An isoleucine on a strand of the target, followed directly by a proline, sat at the heart of this site, with side chains from all three CDR loops and the framework of a nanobody gathered around it. The target was a DUF861 domain-containing protein from Alphaproteobacteria, and the sequence used may be a single domain of it. All structures were computed, and the effect of each substitution was judged from the predicted interface rather than measured.

Target: MTSRTILHQTDITNAPLIPAGQRKGRGAGDPQLRVMPIDTGSSGRIGLWECAPGGWPVIDRIDTEVCYTLSGRATLTDQDSGWAVEVAQGDLVILSVGWTCRWDVISPVTNIYVIF

Starting nanobody: QVQLVESVGGLVQPGDSLRLSCAASGPTDRILVTAWFRQVPGKEREFVSHITRGGIIYYADSVEGRFTISRDSAKRTVYLQMNTLAPEDTAAYYCAAPALEERGGVLTLSRFSWGQGTLVTVSS

A model of the two together, with the target as the first chain:
Amino acid sequence: MTSRTILHQTDITNAPLIPAGQRKGRGAGDPQLRVMPIDTGSSGRIGLWECAPGGWPVIDRIDTEVCYTLSGRATLTDQDSGWAVEVAQGDLVILSVGWTCRWDVISPVTNIYVIF
Amino acid sequence: QVQLVESVGGLVQPGDSLRLSCAASGPTDRILVTAWFRQVPGKEREFVSHITRGGIIYYADSVEGRFTISRDSAKRTVYLQMNTLAPEDTAAYYCAAPALEERGGVLTLSRFSWGQGTLVTVSS
């Protein structure tokens, strides 16, 4: 890498989010997704996603996703055990390879994501 | 600064196909997403499709199954293949790309760069 990318808080707040369809699944609502992927020229994916209230399953993840929540609230529920946790502003969650869970967005969520 | 130029559109009949291209120039390695929008005069601009730098693709419900977005990185061009065209697809089509730009010695997000638009007319 020969360049440096810095997003200040106002850059993140004003990021030009692009429609990315809706999450598909057997959840409540019609959770619309918007994204701003930010490629730094390295392996992995980095960016922002915003999702409206609603739910969807995550099945047998093939990668690791780290989400840091900038705003909003959601519940993550482990499919096998039924164990659930709330994720809100300031929380960081790691969605590990192989995990099967369900997202339920309660209020519109904006996350920074890193996927590798 | 990234610049985008759409191909010439056209007048076609219902059921026809047409391929649009969006050629990019400037620092195209900084493009994060390339998207297609369309606009009928007097209506709001409508999202059609996008392709991310990593190749993730989305379509609006109204075009899924009929339109295909693709990218030729060597030519710095994104294509929109429009099949089974109908009169409701008549619109000005725009490509758009948010990109990284340099500000204060670092790269940060730009606003969308937009093409000039190209008219597609499907006669009835």

Residues are numbered sequentially along each chain, not by an antibody scheme. That isoleucine is the target's Ile18. Nearby, the nanobody's CDR1 lay against target Pro37 and Ile38, while CDR3 ran alongside the target's N-terminal strand. Every substitution below was made in the nanobody.

## Design 1: Ser110Leu

Ser110Leu ranked lower than the starting design. Ser110, in CDR3, had only grazed target Pro16, and with leucine the complex could not be modelled reliably. So slight a contact does not explain the loss, though a small polar residue may suit the loop itself.

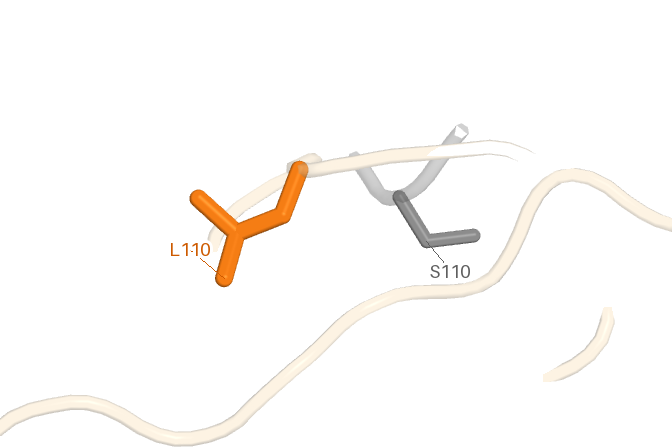
Ser110Leu, with the old side chain in gray and the new one in orange; target residues, blue in the close-ups, are too distant to appear here. Each close-up shows one of several predicted models, with close polar atoms joined by dashes; the text follows the consensus of the predictions, so the two can differ.

## Design 2: Thr52Val + Tyr58Asp

Thr52Val + Tyr58Asp was predicted to be strongly deleterious. In CDR2, Thr52 had rested on target Pro37 and Tyr58 on target Ala20, and the variant found no clear placement. Valine keeps threonine's shape without its hydroxyl, whereas aspartate replaces a broad ring with a small charged group. The latter is the harsher change, but their effects could not be separated.

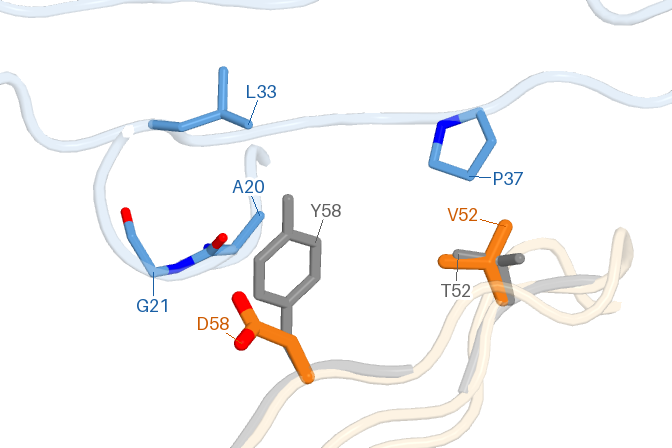
Thr52Val + Tyr58Asp laid onto the earlier pose, with target Ala20, Gly21, Leu33 and Pro37.

## Design 3: Val33Lys

With Val33Lys, the nanobody ranked far lower. Val33 of CDR1 had fitted against target Ile18 and Pro37, and no dependable complex emerged once it was replaced. A long, charged side chain probably had neither room nor a partner between these nonpolar residues.

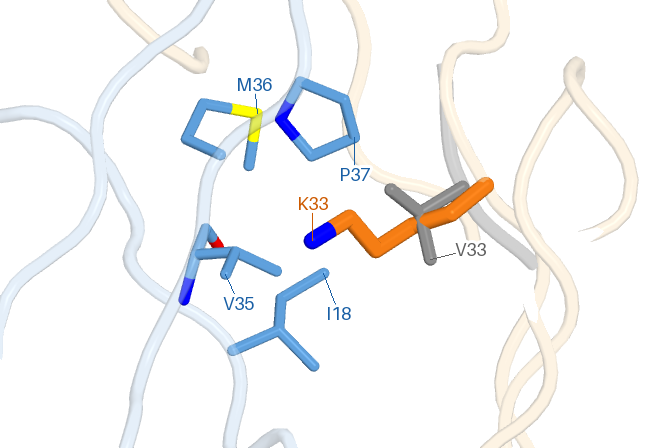
Val33Lys overlaid on the earlier pose, near target Ile18, Val35, Met36 and Pro37.

## Design 4: Leu32Asn

Leu32Asn also ranked far below the start. Leu32, in CDR1, had made a hydrophobic contact with target Ile38, and with asparagine the arrangement of the two chains became uncertain. An amide is close to leucine in size but likely a poor match for an aliphatic surface.

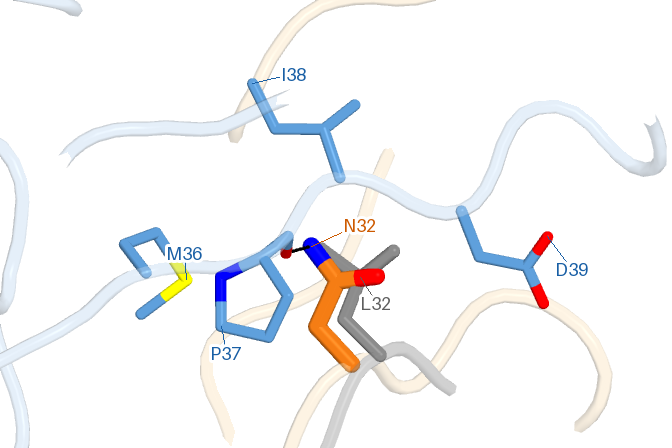
Leu32Asn beside target Met36, Pro37, Ile38 and Asp39.

## Design 5: Leu32Ile

The prediction for Leu32Ile was strongly deleterious. Isoleucine is as hydrophobic as leucine, yet it too left the nanobody without a convincing placement. It branches one carbon nearer the backbone, which suggests that shape mattered here as well, either for reaching target Ile38 or for the conformation of CDR1.

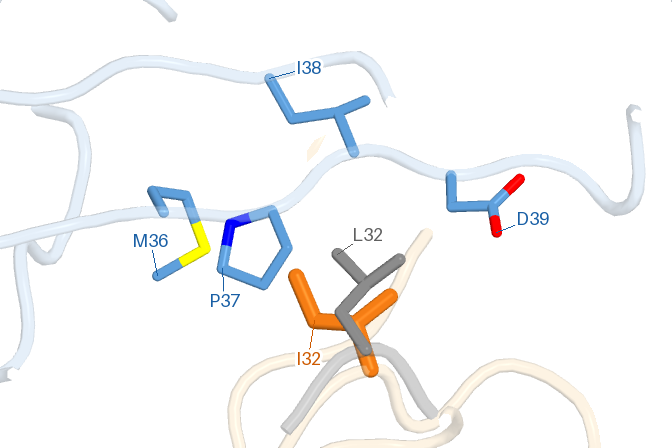
Leu32Ile with target residues Met36 to Asp39.

## Design 6: Leu32Phe + Pro98Val

Together, Leu32Phe + Pro98Val ranked much lower than the start. Leu32 had met target Ile38, and Pro98 of CDR3 had lain against target Ile18 and Met36. The variant gave no trustworthy complex. A ring may have been too bulky at position 32, or losing proline may have loosened CDR3; this design alone could not say which.

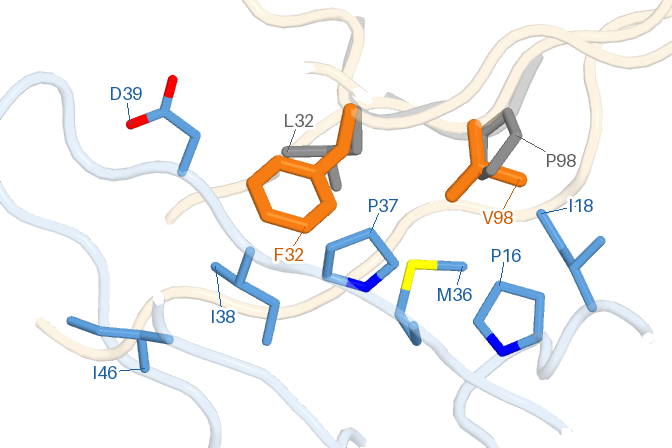
Leu32Phe + Pro98Val placed on the earlier pose, with target Pro16, Ile18, Met36 to Asp39 and Ile46.

## Design 7: Leu107Thr

Leu107Thr was predicted to be highly deleterious. The backbone of Leu107 had hydrogen-bonded to that of target Arg4 and Ile6, like a neighbouring strand in a sheet, while its side chain covered target Thr5. Threonine can in principle make the same backbone bonds, but its complex was poorly defined. The shorter side chain may have given the pairing too little support.

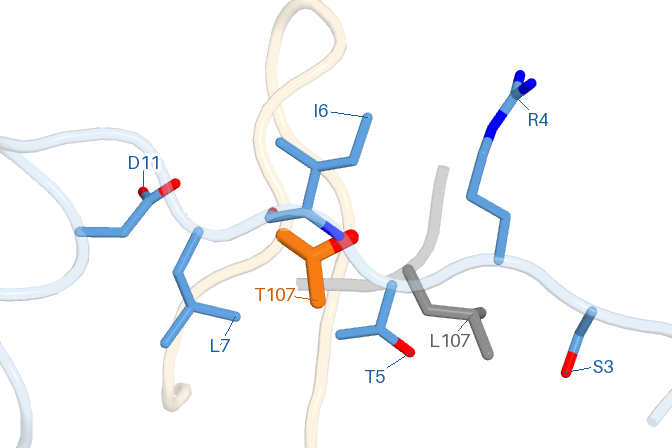
Leu107Thr superimposed on the earlier pose, along target Ser3 to Leu7 and Asp11.

## Design 8: Phe112Lys

A steep drop in rank followed Phe112Lys. The Phe112 ring in CDR3 had leaned on target Pro16 and Ile18, and the lysine variant could not be positioned with confidence. As at position 33, a charge beside the nonpolar surface around Ile18 was a plausible cause.

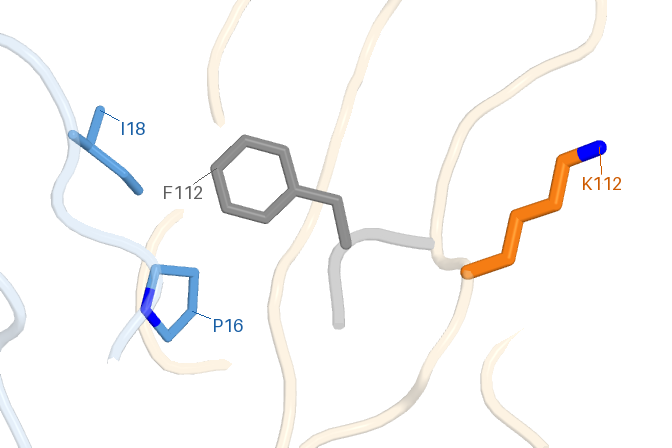
Phe112Lys laid onto the earlier pose, next to target Pro16 and Ile18.

## Design 9: Val106His

Val106His ranked far higher than the start and became the best design so far. Val106 in CDR3 had contacted target Ile6, whereas histidine lay against both Ile6 and Arg4. Nearby, nanobody Gly105 gained a backbone hydrogen bond to target Arg4, and nanobody Arg103 formed a salt bridge with target Asp11, although Leu109 lost its contact with target Pro16. The flat, polar ring seems to have suited a surface made of an arginine and an isoleucine, helping CDR3 settle along the strand.

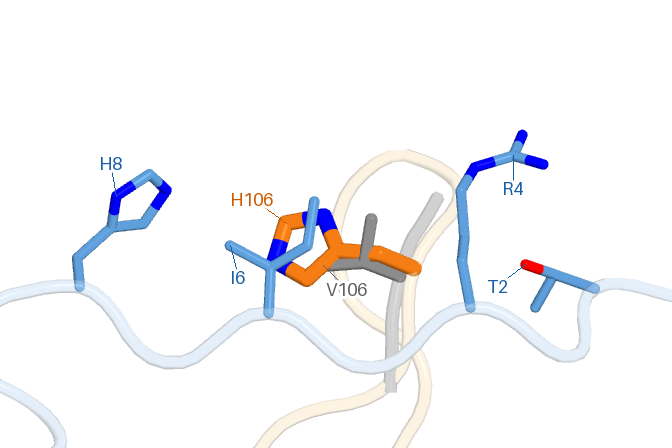
Val106His with target Thr2, Arg4, Ile6 and His8.

## Design 10: Leu109Ala

On the new background, Leu109Ala was predicted to be strongly deleterious. Leu109 of CDR3 had nestled among target Leu7, Ala15, Met36 and Ile38, and with alanine no reliable complex was found. A methyl group presumably left this hydrophobic pocket mostly empty.

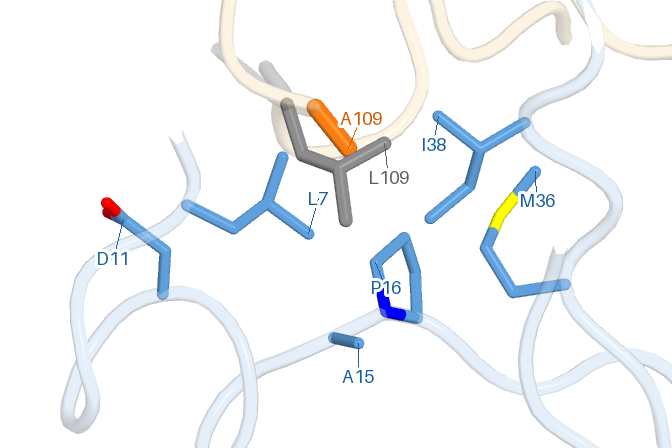
Leu109Ala overlaid on the earlier pose, among target Leu7, Asp11, Ala15, Pro16, Met36 and Ile38.

## Design 11: Pro98Val

Pro98Val, made on its own, ranked higher and was kept alongside His106. Proline had touched target Ile18 and Met36; valine retained Met36 and reached Pro16 in place of Ile18. Nanobody Val33 meanwhile lost its contact with target Pro37. Valine may have fitted this nonpolar patch better or freed the backbone at the base of CDR3. The result pointed to Leu32Phe as the likelier problem in design 6, although that design also lacked His106.

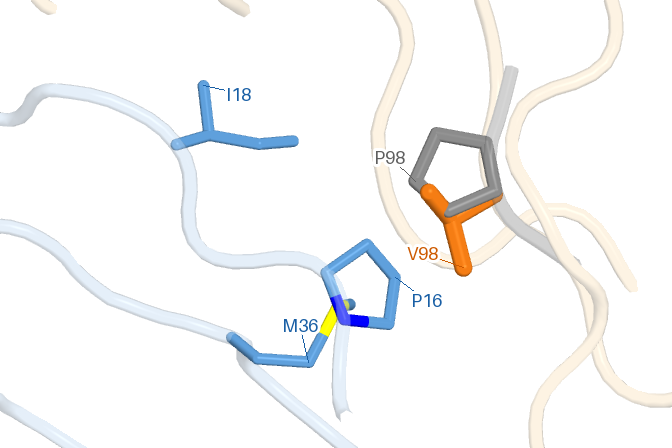
Pro98Val against target Pro16, Ile18 and Met36.

## Design 12: Arg53Tyr

Arg53Tyr was predicted to be neutral and was not kept. Arg53 in CDR2 had formed a salt bridge with target Asp39 at the start, but by now only brushed it. Tyrosine lay against target Thr40 and hydrogen-bonded to its backbone. These new contacts brought no evident gain, perhaps because they lay at the rim of the site.

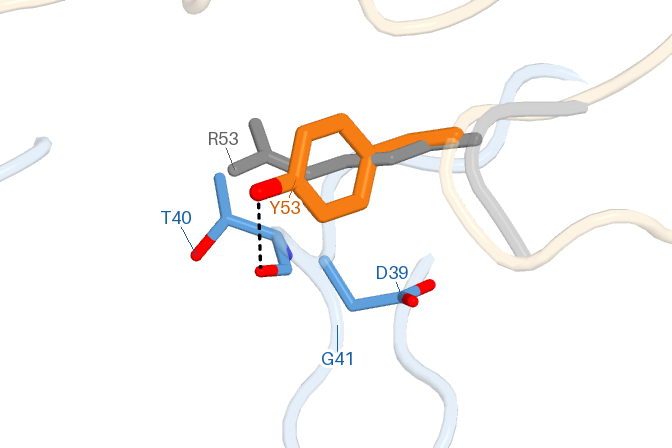
Arg53Tyr near target Asp39, Thr40 and Gly41.

## Design 13: Arg103Ser

The rank hardly moved with Arg103Ser, and arginine was retained. Its salt bridge from CDR3 to target Asp11 disappeared, and serine made no consistent contact with the target. Exposed ion pairs often contribute little because water competes for both charges. This bridge was therefore unlikely to have been the main source of the gain in design 9.

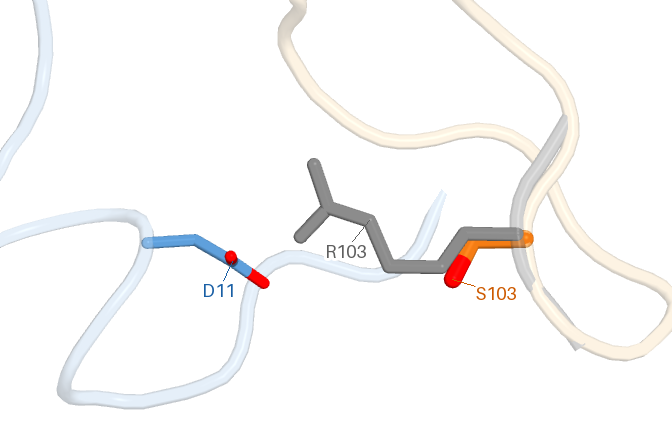
Arg103Ser and target Asp11.

## Design 14: Thr52Ser + Phe112Leu

Thr52Ser + Phe112Leu was predicted to be beneficial, and both were carried forward in the best design so far. Ser52 stayed against target Pro37, as threonine had, while Leu112 only skimmed the target's Pro16 and Ile18, where phenylalanine had sat firmly.

Contacts shifted elsewhere too. Framework Phe37 gained target Pro19, framework Phe47 exchanged target Ile18 for Ala20, and CDR2 Tyr58 gained target Leu33, while His50 let go of target Ala20. The smaller side chains may have allowed the nanobody to reseat itself, but neither substitution could be credited alone.

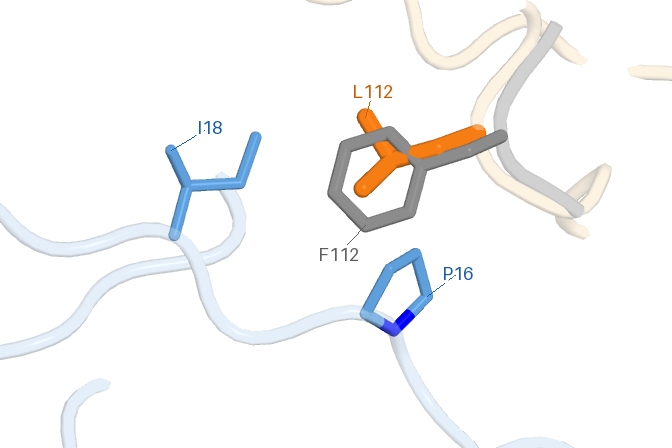
Phe112Leu with target Pro16 and Ile18.

## Design 15: Leu107Lys

Leu107Lys ranked level with the best design so far, which stayed unchanged. Leucine had been lying against target Thr2 and Thr5. Lysine gave up that packing but hydrogen-bonded to the backbone of Thr2, and the backbone pairing with target Arg4 and Ile6 survived. A charge was apparently acceptable here when carried on a long side chain.

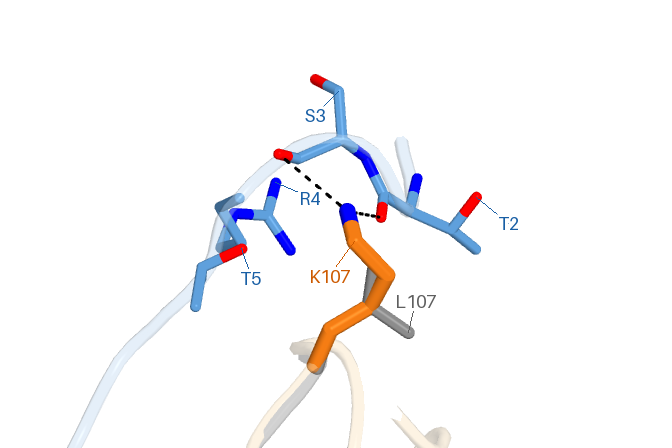
Leu107Lys along target Thr2, Ser3, Arg4 and Thr5.

## Design 16: Arg53Lys

The predicted effect of Arg53Lys was neutral, so Arg53 remained. Arginine had been only loosely in touch with target Asp39 and Thr40, and lysine merely grazed Asp39. Together with the tyrosine result, this suggested a tolerant, peripheral position.

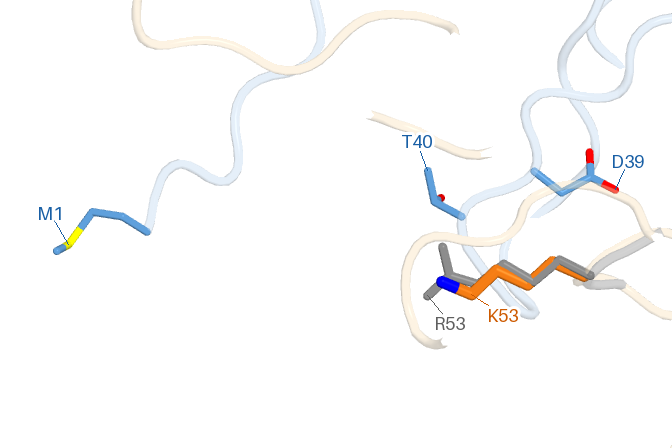
Arg53Lys with target Met1, Asp39 and Thr40.

## Design 17: Leu107Ser

Leu107Ser ranked lower than the best design so far. Leucine's packing against target Thr2 and Thr5 and its backbone bonds to Arg4 and Ile6 gave way to faint contacts along the strand. Since threonine had also fared poorly, on an earlier background, and lysine had not, side-chain length seemed to help hold the backbone pairing in place.

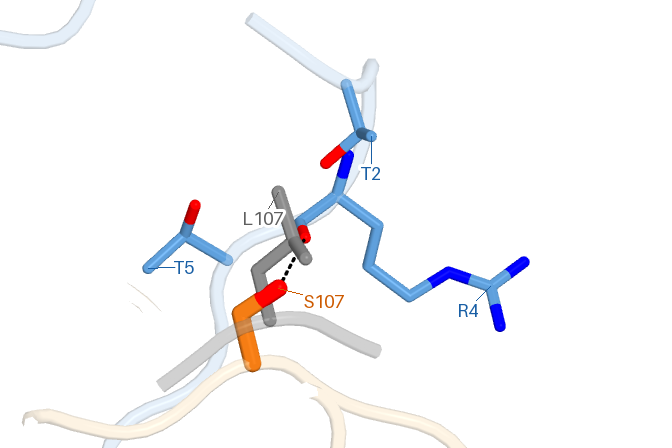
Leu107Ser beside target Thr2, Arg4 and Thr5.

## Design 18: Tyr58Phe

Tyr58Phe left the rank essentially unchanged and was not adopted. Both rings covered target Ala20, Leu33 and Val35, so the hydroxyl appeared dispensable. This was consistent with loss of the ring having hurt design 2, without establishing it.

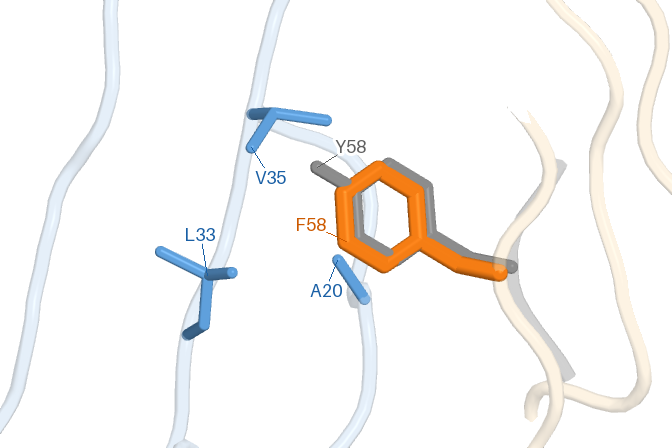
Tyr58Phe against target Ala20, Leu33 and Val35.

## The resulting nanobody

The best overall was design 14, carrying Thr52Ser + Pro98Val + Val106His + Phe112Leu. It ranked far higher than the start, and its interface was predicted with confidence.

Final nanobody: QVQLVESVGGLVQPGDSLRLSCAASGPTDRILVTAWFRQVPGKEREFVSHISRGGIIYYADSVEGRFTISRDSAKRTVYLQMNTLAPEDTAAYYCAAVALEERGGHLTLSRLSWGQGTLVTVSS

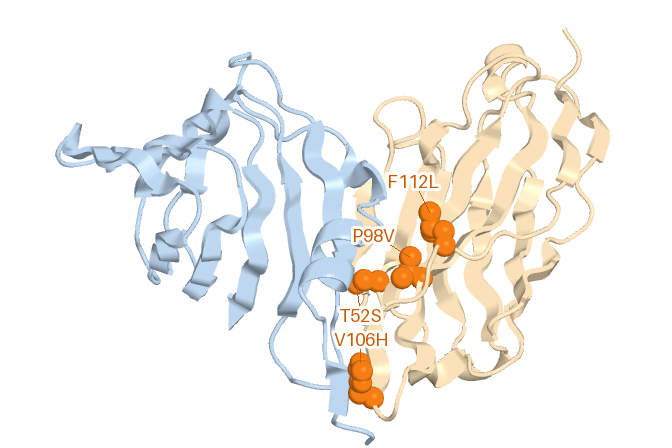
The final complex, with the target in pale blue, the nanobody in pale orange and the side chains that differ from the start as orange spheres.

## What the target asks of a binder

The predictions favored a CDR3 that paired, backbone to backbone, with the target's Arg4 to Ile6. Histidine at nanobody position 106 gave the largest gain, and position 107 did best with a long side chain, leucine or lysine. Leu109 anchored the loop among target Leu7, Ala15, Met36 and Ile38.

Over the rest of the site, they favored well-fitted nonpolar residues on the nanobody: leucine at 32 against target Met36 and Ile38, valine at 33 against Ile18 and Pro37, valine at 98 against Pro16 and Met36, and an aromatic ring at 58 over Ala20, Leu33 and Val35. Ser52 and Leu112 were favored as a pair. Nanobody Phe37, Phe47 and His50 also met target Ile18 to Ala20 but were never varied.

The changes to avoid, by these predictions, were lysine at 33 or 112, even a conservative replacement of Leu32, short side chains at 107 or 109, and leucine at 110. Positions 53 and 103 tolerated change, which suggested that fit at the nonpolar core and along the strand mattered more than salt bridges to target Asp39 or Asp11.